# Mutating a nanobody against UPF0235 protein CL469_00980

The target is UPF0235 protein CL469_00980 from an Acidimicrobiaceae bacterium.

Target sequence: MENSCIIEARVIPRAQEQKILLQGEIIKIRITEAPVGGRGNESVCRILAKSLKIPKYLISIRSGHKSKKKRVLIEGLSEHEVKKRLSKLAD

Starting nanobody, numbered sequentially along the chain: EVQLVESGGGLVQTGGSLRLSCTASGSLSNFFGMGWYRQVPGTQYELVAGITSSGRISYEDSVKGRFTISRDNAKNTLYLQMNSLKPEDTGMYYCAGFLRSTLTMSWGQGTQVTVSS

In silico complex, binder last:
Amino acid sequence: MENSCIIEARVIPRAQEQKILLQGEIIKIRITEAPVGGRGNESVCRILAKSLKIPKYLISIRSGHKSKKKRVLIEGLSEHEVKKRLSKLAD
Amino acid sequence: EVQLVESGGGLVQTGGSLRLSCTASGSLSNFFGMGWYRQVPGTQYELVAGITSSGRISYEDSVKGRFTISRDNAKNTLYLQMNSLKPEDTGMYYCAGFLRSTLTMSWGQGTQVTVSS
């Protein structure tokens, strides 16, 4: 039995601060870097790991490496658990 | 509750090697993944190397090619082979794993690594 999910993240680049927001069903990730290249993708993974309180090595970009719309694999959490943890941070 | 105990830290010269060990009180299958973290004084904890239950490995860029993570499931032990050590590698090294049962991290108490010039 595998407890994992793929989420779609909408990246908002060149923001003033790094932040993650759950707006309805959309996971938005603000980064200070450009949306493409290694540094931006690394920031997406780092922010998700911090927000979800899981190790970064359980998070990987599956598609959209060069896009603001990224599909991200989260190992160890279901999509329900991911959104639950992100909802707690919105407060 | 699975306990993690690190060993193998110490003082070593620049260019030297150390092998860290982390022994779990139970099966490593209790974790989705395990890793080594370090804290240099005045900084946040950083992941140095991680390995998932399926065997996927990742390294922090500054240690790639110098450090090797591995595990021995029969001995319930995680390893970090550290070669070509630099003064910048000095810090407290922690073993940690993400528990399947609680969906939280379990941490060891740490082992000091000091790299002299």

All structures and mutation effects here are inferred from computational predictions, not measured.

## Round 1: isoleucine in place of Phe32, arginine in place of Ile51, threonine in place of Ser58

Do these mutations bring about stronger binding than the starting nanobody's?

Prediction: Yes, stronger binding results.

In CDR1, Phe32 rests against target Gly76; isoleucine keeps that contact and adds target Glu2 and Leu58. In CDR2, Thr58 settles against target Tyr57, which serine only grazed, while position 51 stays peripheral. Added packing may explain the gain, though no mutation is isolated. This variant becomes the parent sequence.

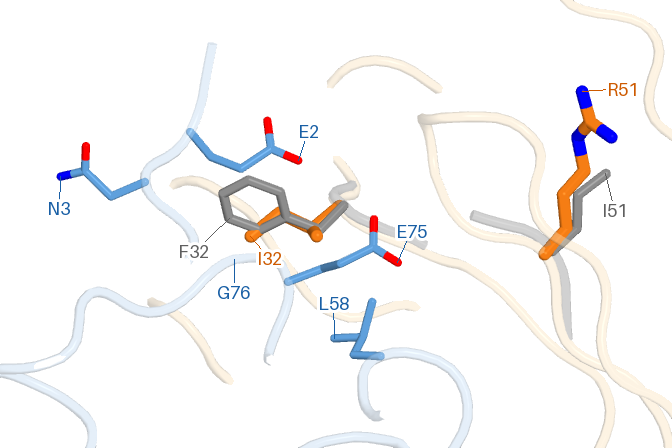
Binder Ile32 and Arg51 (orange) replace the old side chains (gray), with target Glu2, Leu58 and Gly76 in blue. Here and below, any dashes link polar atoms that lie close in one sampled model; the discussion ignores those that don't recur across predictions.

## Round 2: tryptophan in place of Arg51, arginine in place of Thr58

Does this pair undermine what the parent sequence already does well?

Prediction: Yes, it undermines binding.

Binder position 51 still skims target Tyr57, and position 58 still lies against it, so the contacts do not explain the loss. The parent sequence stays.

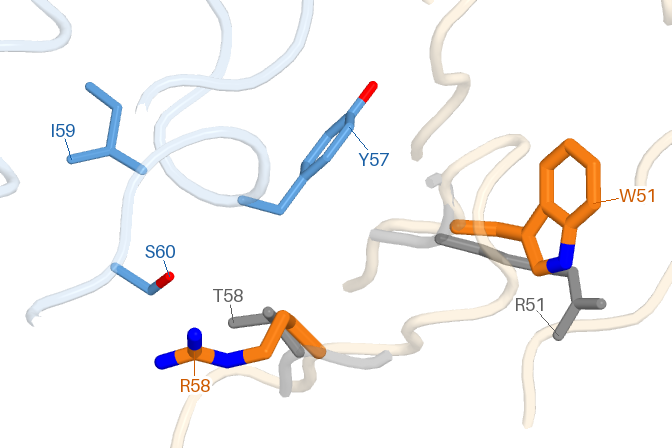
Binder mutations to Trp51 and Arg58, with target Tyr57, Ile59 and Ser60.

## Round 3: tyrosine in place of Gly50, isoleucine in place of Leu103

What is the verdict: tighter, looser or the same binding?

Prediction: Much looser.

In the parent sequence, CDR3's Leu103 packs against target Leu77 and Glu81 and makes a backbone hydrogen bond to target Arg85. Binder Gly50 brushes target Tyr57, where a ring might not fit. The variant has no reliable pose to confirm this and is dropped.

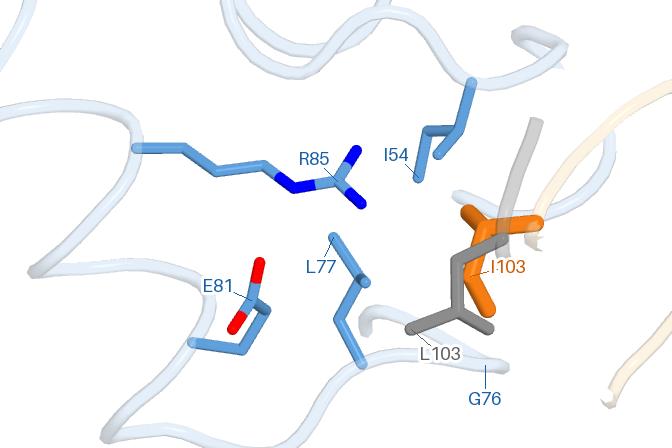
Isoleucine in place of binder Leu103, with target Leu77, Glu81 and Arg85.

## Round 4: leucine in place of Gly35, tyrosine in place of Arg56, aspartate in place of Ala96

Where does this variant belong: stronger binder, weaker binder or no change?

Prediction: A far weaker binder.

CDR2's Arg56 forms a salt bridge with target Glu75 and a hydrogen bond to target Tyr57's backbone. Tyrosine lacks its charge, while the other mutations put bulk and charge near target Tyr57. Any could contribute; the variant cannot be placed confidently and is discarded.

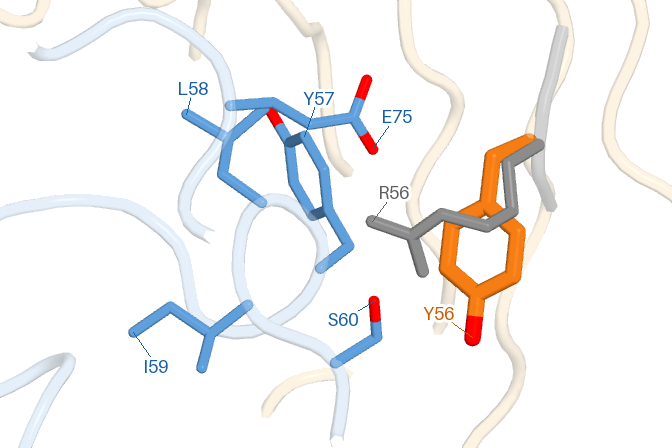
Tyrosine in place of binder Arg56, overlaid on the parent's pose, with target Tyr57 and Glu75.

## Round 5: arginine in place of Gly35, glycine in place of Ala96, valine in place of Leu103

Would swapping the parent sequence for this variant improve our hit?

Prediction: No, a large setback.

Binder Gly35 and Ala96 lightly touch target Tyr57. Arginine may crowd that ring, and valine may fall short of target Leu77 and Glu81. No dependable pose emerges, and the parent sequence stands.

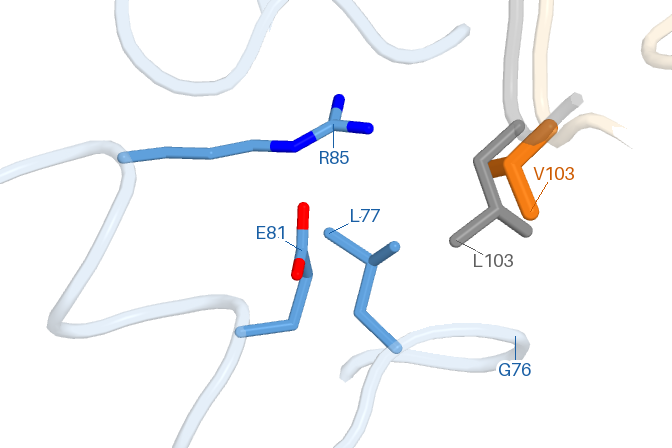
Valine in place of binder Leu103, overlaid on the parent's pose, with target Leu77, Glu81 and Arg85.

## Round 6: arginine in place of Thr52, aspartate in place of Phe98

Do these mutations produce stronger binding than the parent sequence's?

Prediction: No, binding weakens sharply.

CDR3's Phe98 covers target Ile54, Pro55 and Leu58, while CDR2's Thr52 meets target Leu58 and Glu75. Burying charges against this largely nonpolar surface is probably costly, although the variant's pose is uncertain. Neither mutation is kept.

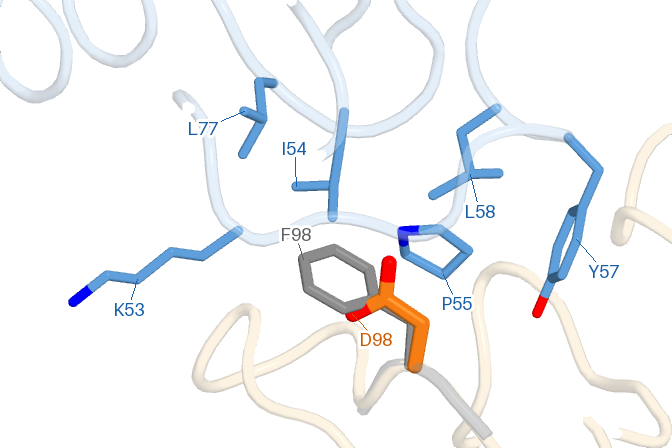
Aspartate in place of binder Phe98, overlaid on the parent's pose, with target Ile54, Pro55 and Leu58.

## Round 7: glutamate in place of Met105

Does this mutation undermine the parent sequence's strengths?

Prediction: No, it builds on them.

At this CDR3 position, methionine and glutamate both lie against target Pro55. The gain belongs to this one mutation, but the unchanged contact does not explain it. Glu105 joins the parent sequence.

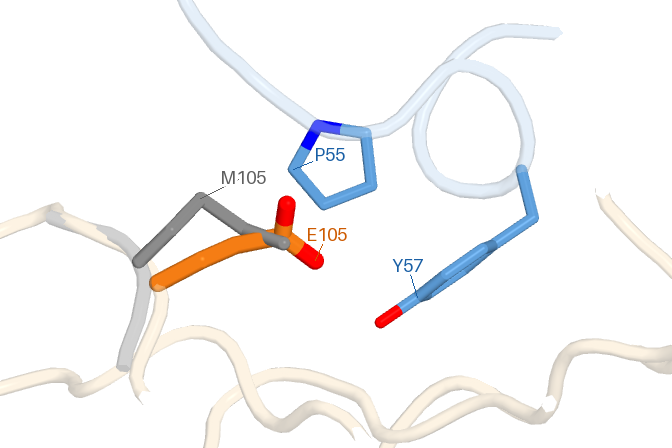
Glutamate in place of binder Met105, with target Pro55 and Tyr57.

## Round 8: arginine in place of Ser101

Is binding tighter, looser or the same?

Prediction: The same.

Neither side chain makes a lasting target contact from this CDR3 position, which probably explains why extra length and charge matter little. The parent sequence keeps serine.

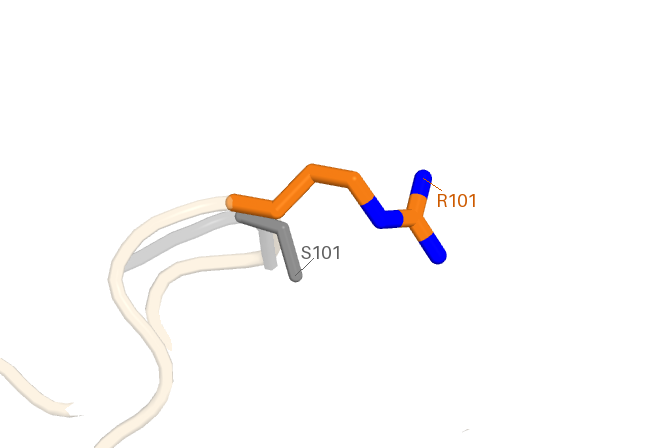
Arginine in place of binder Ser101, with no target residue close enough to draw.

## Round 9: tyrosine in place of Ile32

Which bin fits: stronger binder, weaker binder or no change?

Prediction: No appreciable change.

In the current parent sequence, Ile32 touches target Leu58 and Gly76. Tyrosine keeps the latter and trades the former for target Asn3, apparently an even exchange. Isoleucine stays.

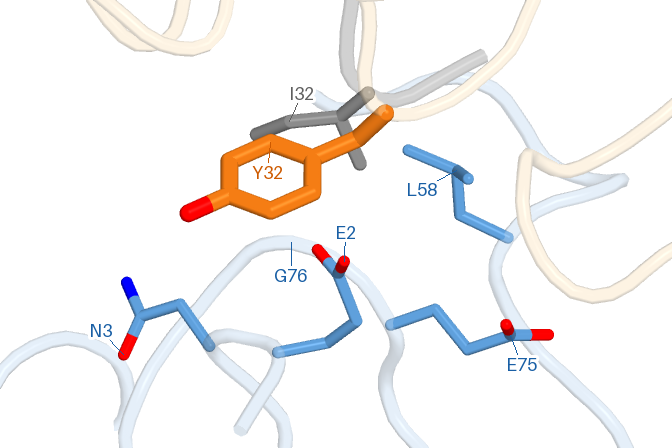
Tyrosine in place of binder Ile32, with target Asn3, Leu58 and Gly76.

## Round 10: isoleucine in place of Met34, glutamate in place of Gly50

Would adopting this pair improve our hit?

Prediction: No, a major setback.

Binder Met34 makes a backbone hydrogen bond to target Tyr57, which binder Gly50 grazes. The variant lacks a convincing pose and is dropped. As in round 3, position 50 may have little room, but neither round changes it alone.

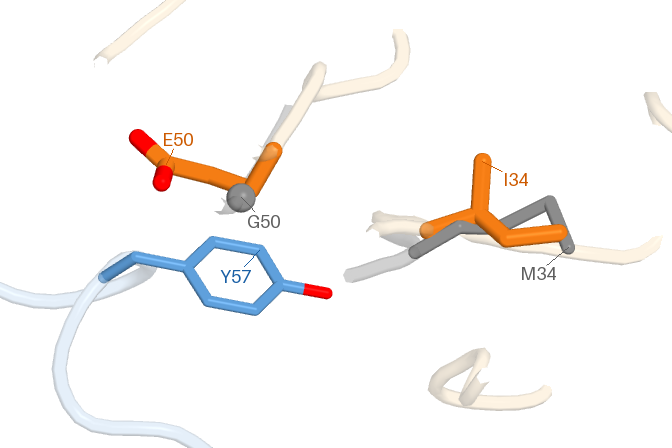
Binder mutations to Ile34 and Glu50, with target Tyr57.

## Round 11: isoleucine in place of Arg51

Does restoring the original residue bring about stronger binding?

Prediction: No; binding roughly matches the parent sequence's.

Both residues scarcely reach target Tyr57. This suggests that the gain in round 1 comes from binder position 32, position 58 or both. Arg51 stays.

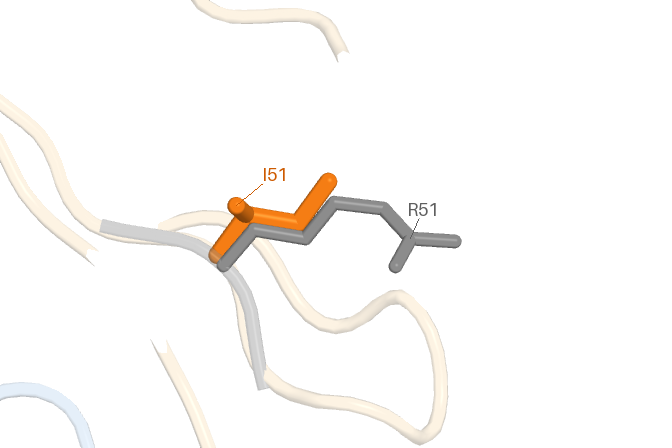
Isoleucine in place of binder Arg51, with no target residue near enough to show.

## Round 12: serine in place of Gly35, tyrosine in place of Phe98, valine in place of Leu103

Do these mutations undermine what the parent sequence does well?

Prediction: Yes, severely.

Binder Ser35 gains packing against target Tyr57, and binder Tyr98 keeps phenylalanine's contacts while hydrogen bonding to target Lys53's backbone. Valine, however, loses target Leu77 and Glu81 and the hydrogen bond to target Arg85, which it merely brushes. Those losses plausibly outweigh the additions, though the effects cannot be separated. Nothing carries forward.

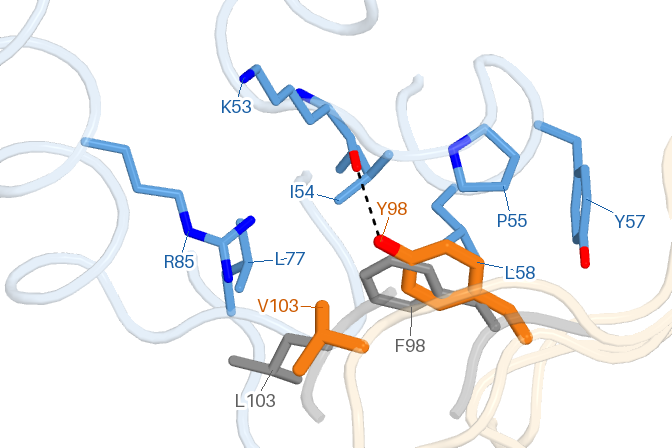
Binder mutations to Tyr98 and Val103, with target Lys53, Ile54, Leu77 and Arg85.

## Round 13: leucine in place of Phe98

What is the verdict on leucine: tighter, looser or the same?

Prediction: Looser.

Phenylalanine spans target Ile54, Pro55 and Leu58, whereas leucine reaches only the proline. Being hydrophobic seems insufficient without the breadth to cover this patch. The binder keeps Phe98.

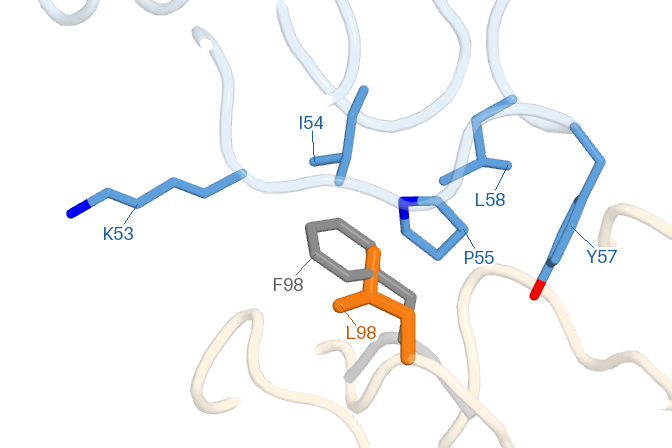
Leucine in place of binder Phe98, with target Ile54, Pro55 and Leu58.

## Round 14: alanine in place of Gly35, phenylalanine in place of Leu103

How does this variant sort: stronger binder, weaker binder or no change?

Prediction: Stronger binder.

Alanine's methyl group turns a glancing contact with target Tyr57 into packing. Phenylalanine lies against target Ile54, Leu77 and Arg85, giving up the target Glu81 contact and the backbone hydrogen bond. Better nonpolar filling at either site could explain the gain. Both mutations enter the parent sequence.

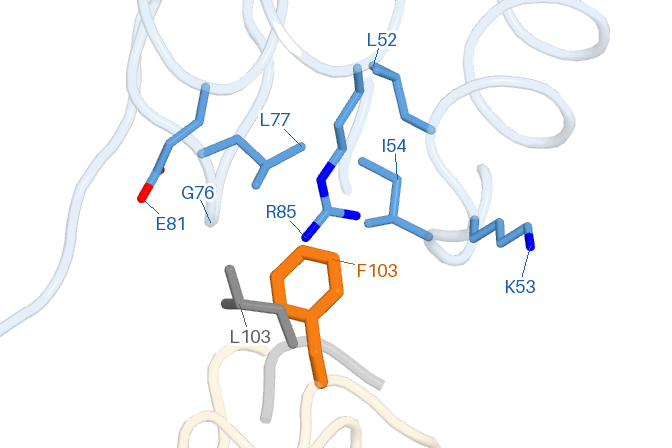
Phenylalanine in place of binder Leu103, with target Ile54, Leu77 and Arg85.

## Round 15: phenylalanine in place of Glu105

Would switching to this variant improve our hit?

Prediction: No, a setback.

Both side chains meet target Pro55, so contacts leave the difference unexplained. Since glutamate also outperforms methionine, polarity or negative charge may suit this position. Glutamate stays.

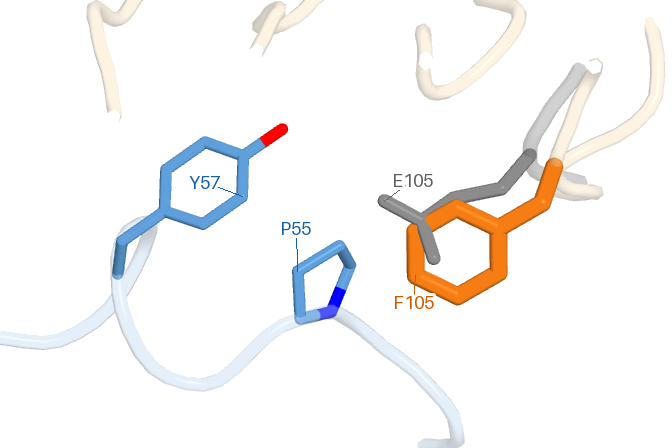
Phenylalanine in place of binder Glu105, with target Pro55 and Tyr57.

## Round 16: valine in place of Arg51, tryptophan in place of Phe98

Does this pair bring stronger binding than the parent sequence's?

Prediction: No, binding weakens.

Tryptophan still covers target Ile54, Pro55 and Leu58, and binder position 51 remains marginal. Elsewhere, binder Thr52 loses its packing against target Leu58, and binder Glu105 loses target Pro55. The larger ring may nudge the interface apart. Neither mutation is kept.

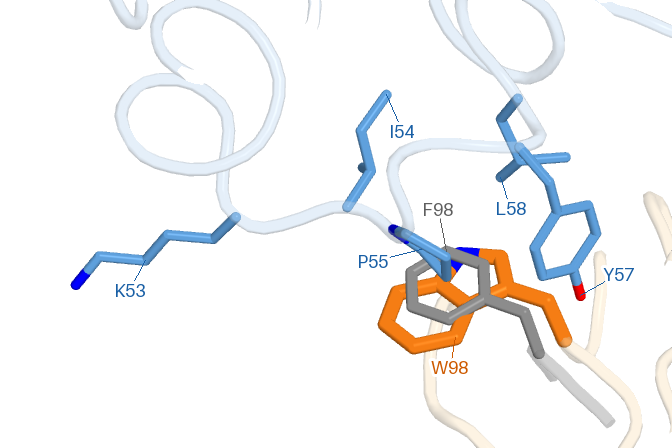
Tryptophan in place of binder Phe98, with target Ile54, Pro55 and Leu58.

## Round 17: arginine in place of Ser53, lysine in place of Arg56, tryptophan in place of Glu105

Does this trio undermine the parent sequence's hold on the target?

Prediction: Yes, greatly.

The mutations disturb binder Ser53's hydrogen bond to target Glu2, binder Arg56's links to target Tyr57 and Glu75, and binder Glu105's contact with target Pro55, or at least put them at risk. Lysine keeps the positive charge, already close to target Arg62, but lacks arginine's forked hydrogen bonding group. Without a trustworthy pose, the cause remains open. The parent sequence stands.

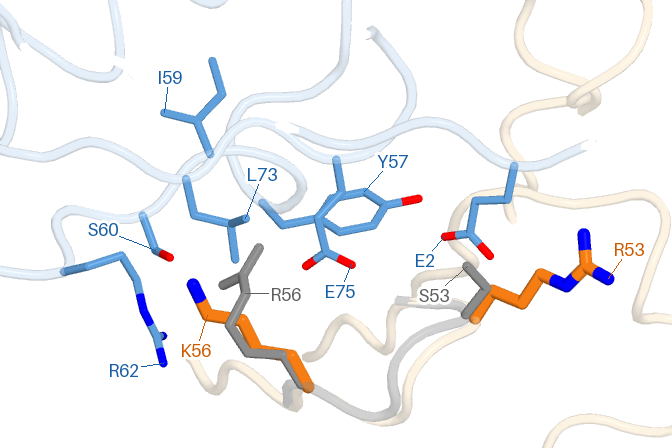
Binder mutations to Arg53 and Lys56, overlaid on the parent's pose, with target Glu2, Arg62 and Glu75.

## Round 18: tryptophan in place of Arg100, glutamine in place of Phe103, valine in place of Glu105

Is binding tighter, looser or the same with these mutations?

Prediction: Far looser.

Tryptophan exchanges a salt bridge with target Glu2 for packing against target Met1, Glu2, Asn3 and Gly76. Glutamine hydrogen bonds to target Arg85 but loses phenylalanine's packing, and valine hardly reaches target Pro55. The new contacts apparently cannot compensate, and the variant is dropped.

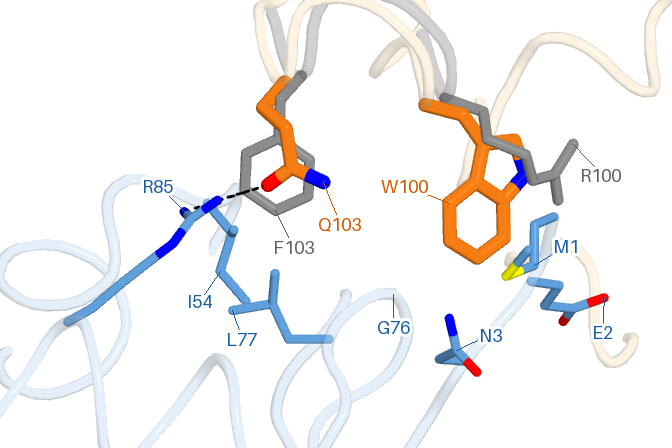
Binder mutations to Trp100 and Gln103, with target Glu2, Ile54, Leu77 and Arg85.

## The resulting design

The best design comes from round 14 and carries the new residues Ile32, Ala35, Arg51, Thr58, Phe103 and Glu105. It is predicted to bind far better than the starting nanobody, with moderate confidence in its modelled interface.

Final sequence: EVQLVESGGGLVQTGGSLRLSCTASGSLSNFIGMAWYRQVPGTQYELVAGRTSSGRITYEDSVKGRFTISRDNAKNTLYLQMNSLKPEDTGMYYCAGFLRSTFTESWGQGTQVTVSS

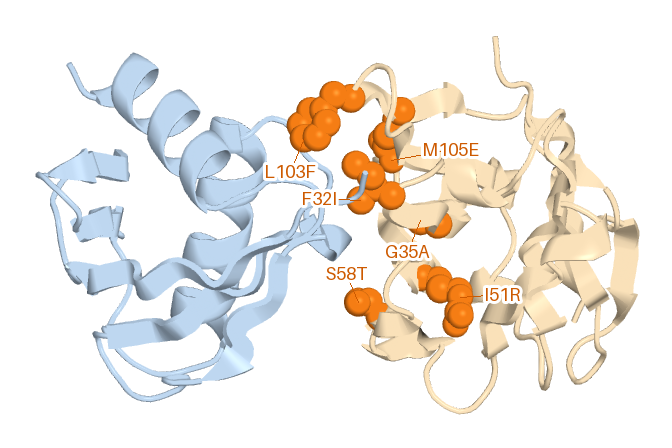
The final complex, with the target pale blue, the binder pale orange and mutated side chains as orange spheres.

## What the predictions favor

The predictions favor well-fitted nonpolar packing from CDR3. Binder Phe98 covers target Ile54, Pro55 and Leu58, and binder Phe103 extends that coverage to target Leu77 and Arg85. Target Tyr57 is held by backbone hydrogen bonds from binder Gly33 and Met34 and by packing from binder Ala35 and Leu47. Small residues at binder positions 35 and 50 appear to leave it room.

Polar contacts complete the interface: binder Thr52, Ser54 and Arg56 engage target Glu75, while binder Ser53 and Arg100 engage target Glu2. Glutamate is the best residue tried at binder position 105. Position 32 accepts isoleucine or tyrosine, and the single mutations at 51 and 101 make little difference.

On the binder, the predictions argue directly against leucine at 98 and phenylalanine at 105. Less certainly, because the mutations come in groups, they disfavor bulk at 35 or 50, aspartate or tryptophan at 98, beta-branched or polar residues at 103, and replacing Arg56 or Arg100.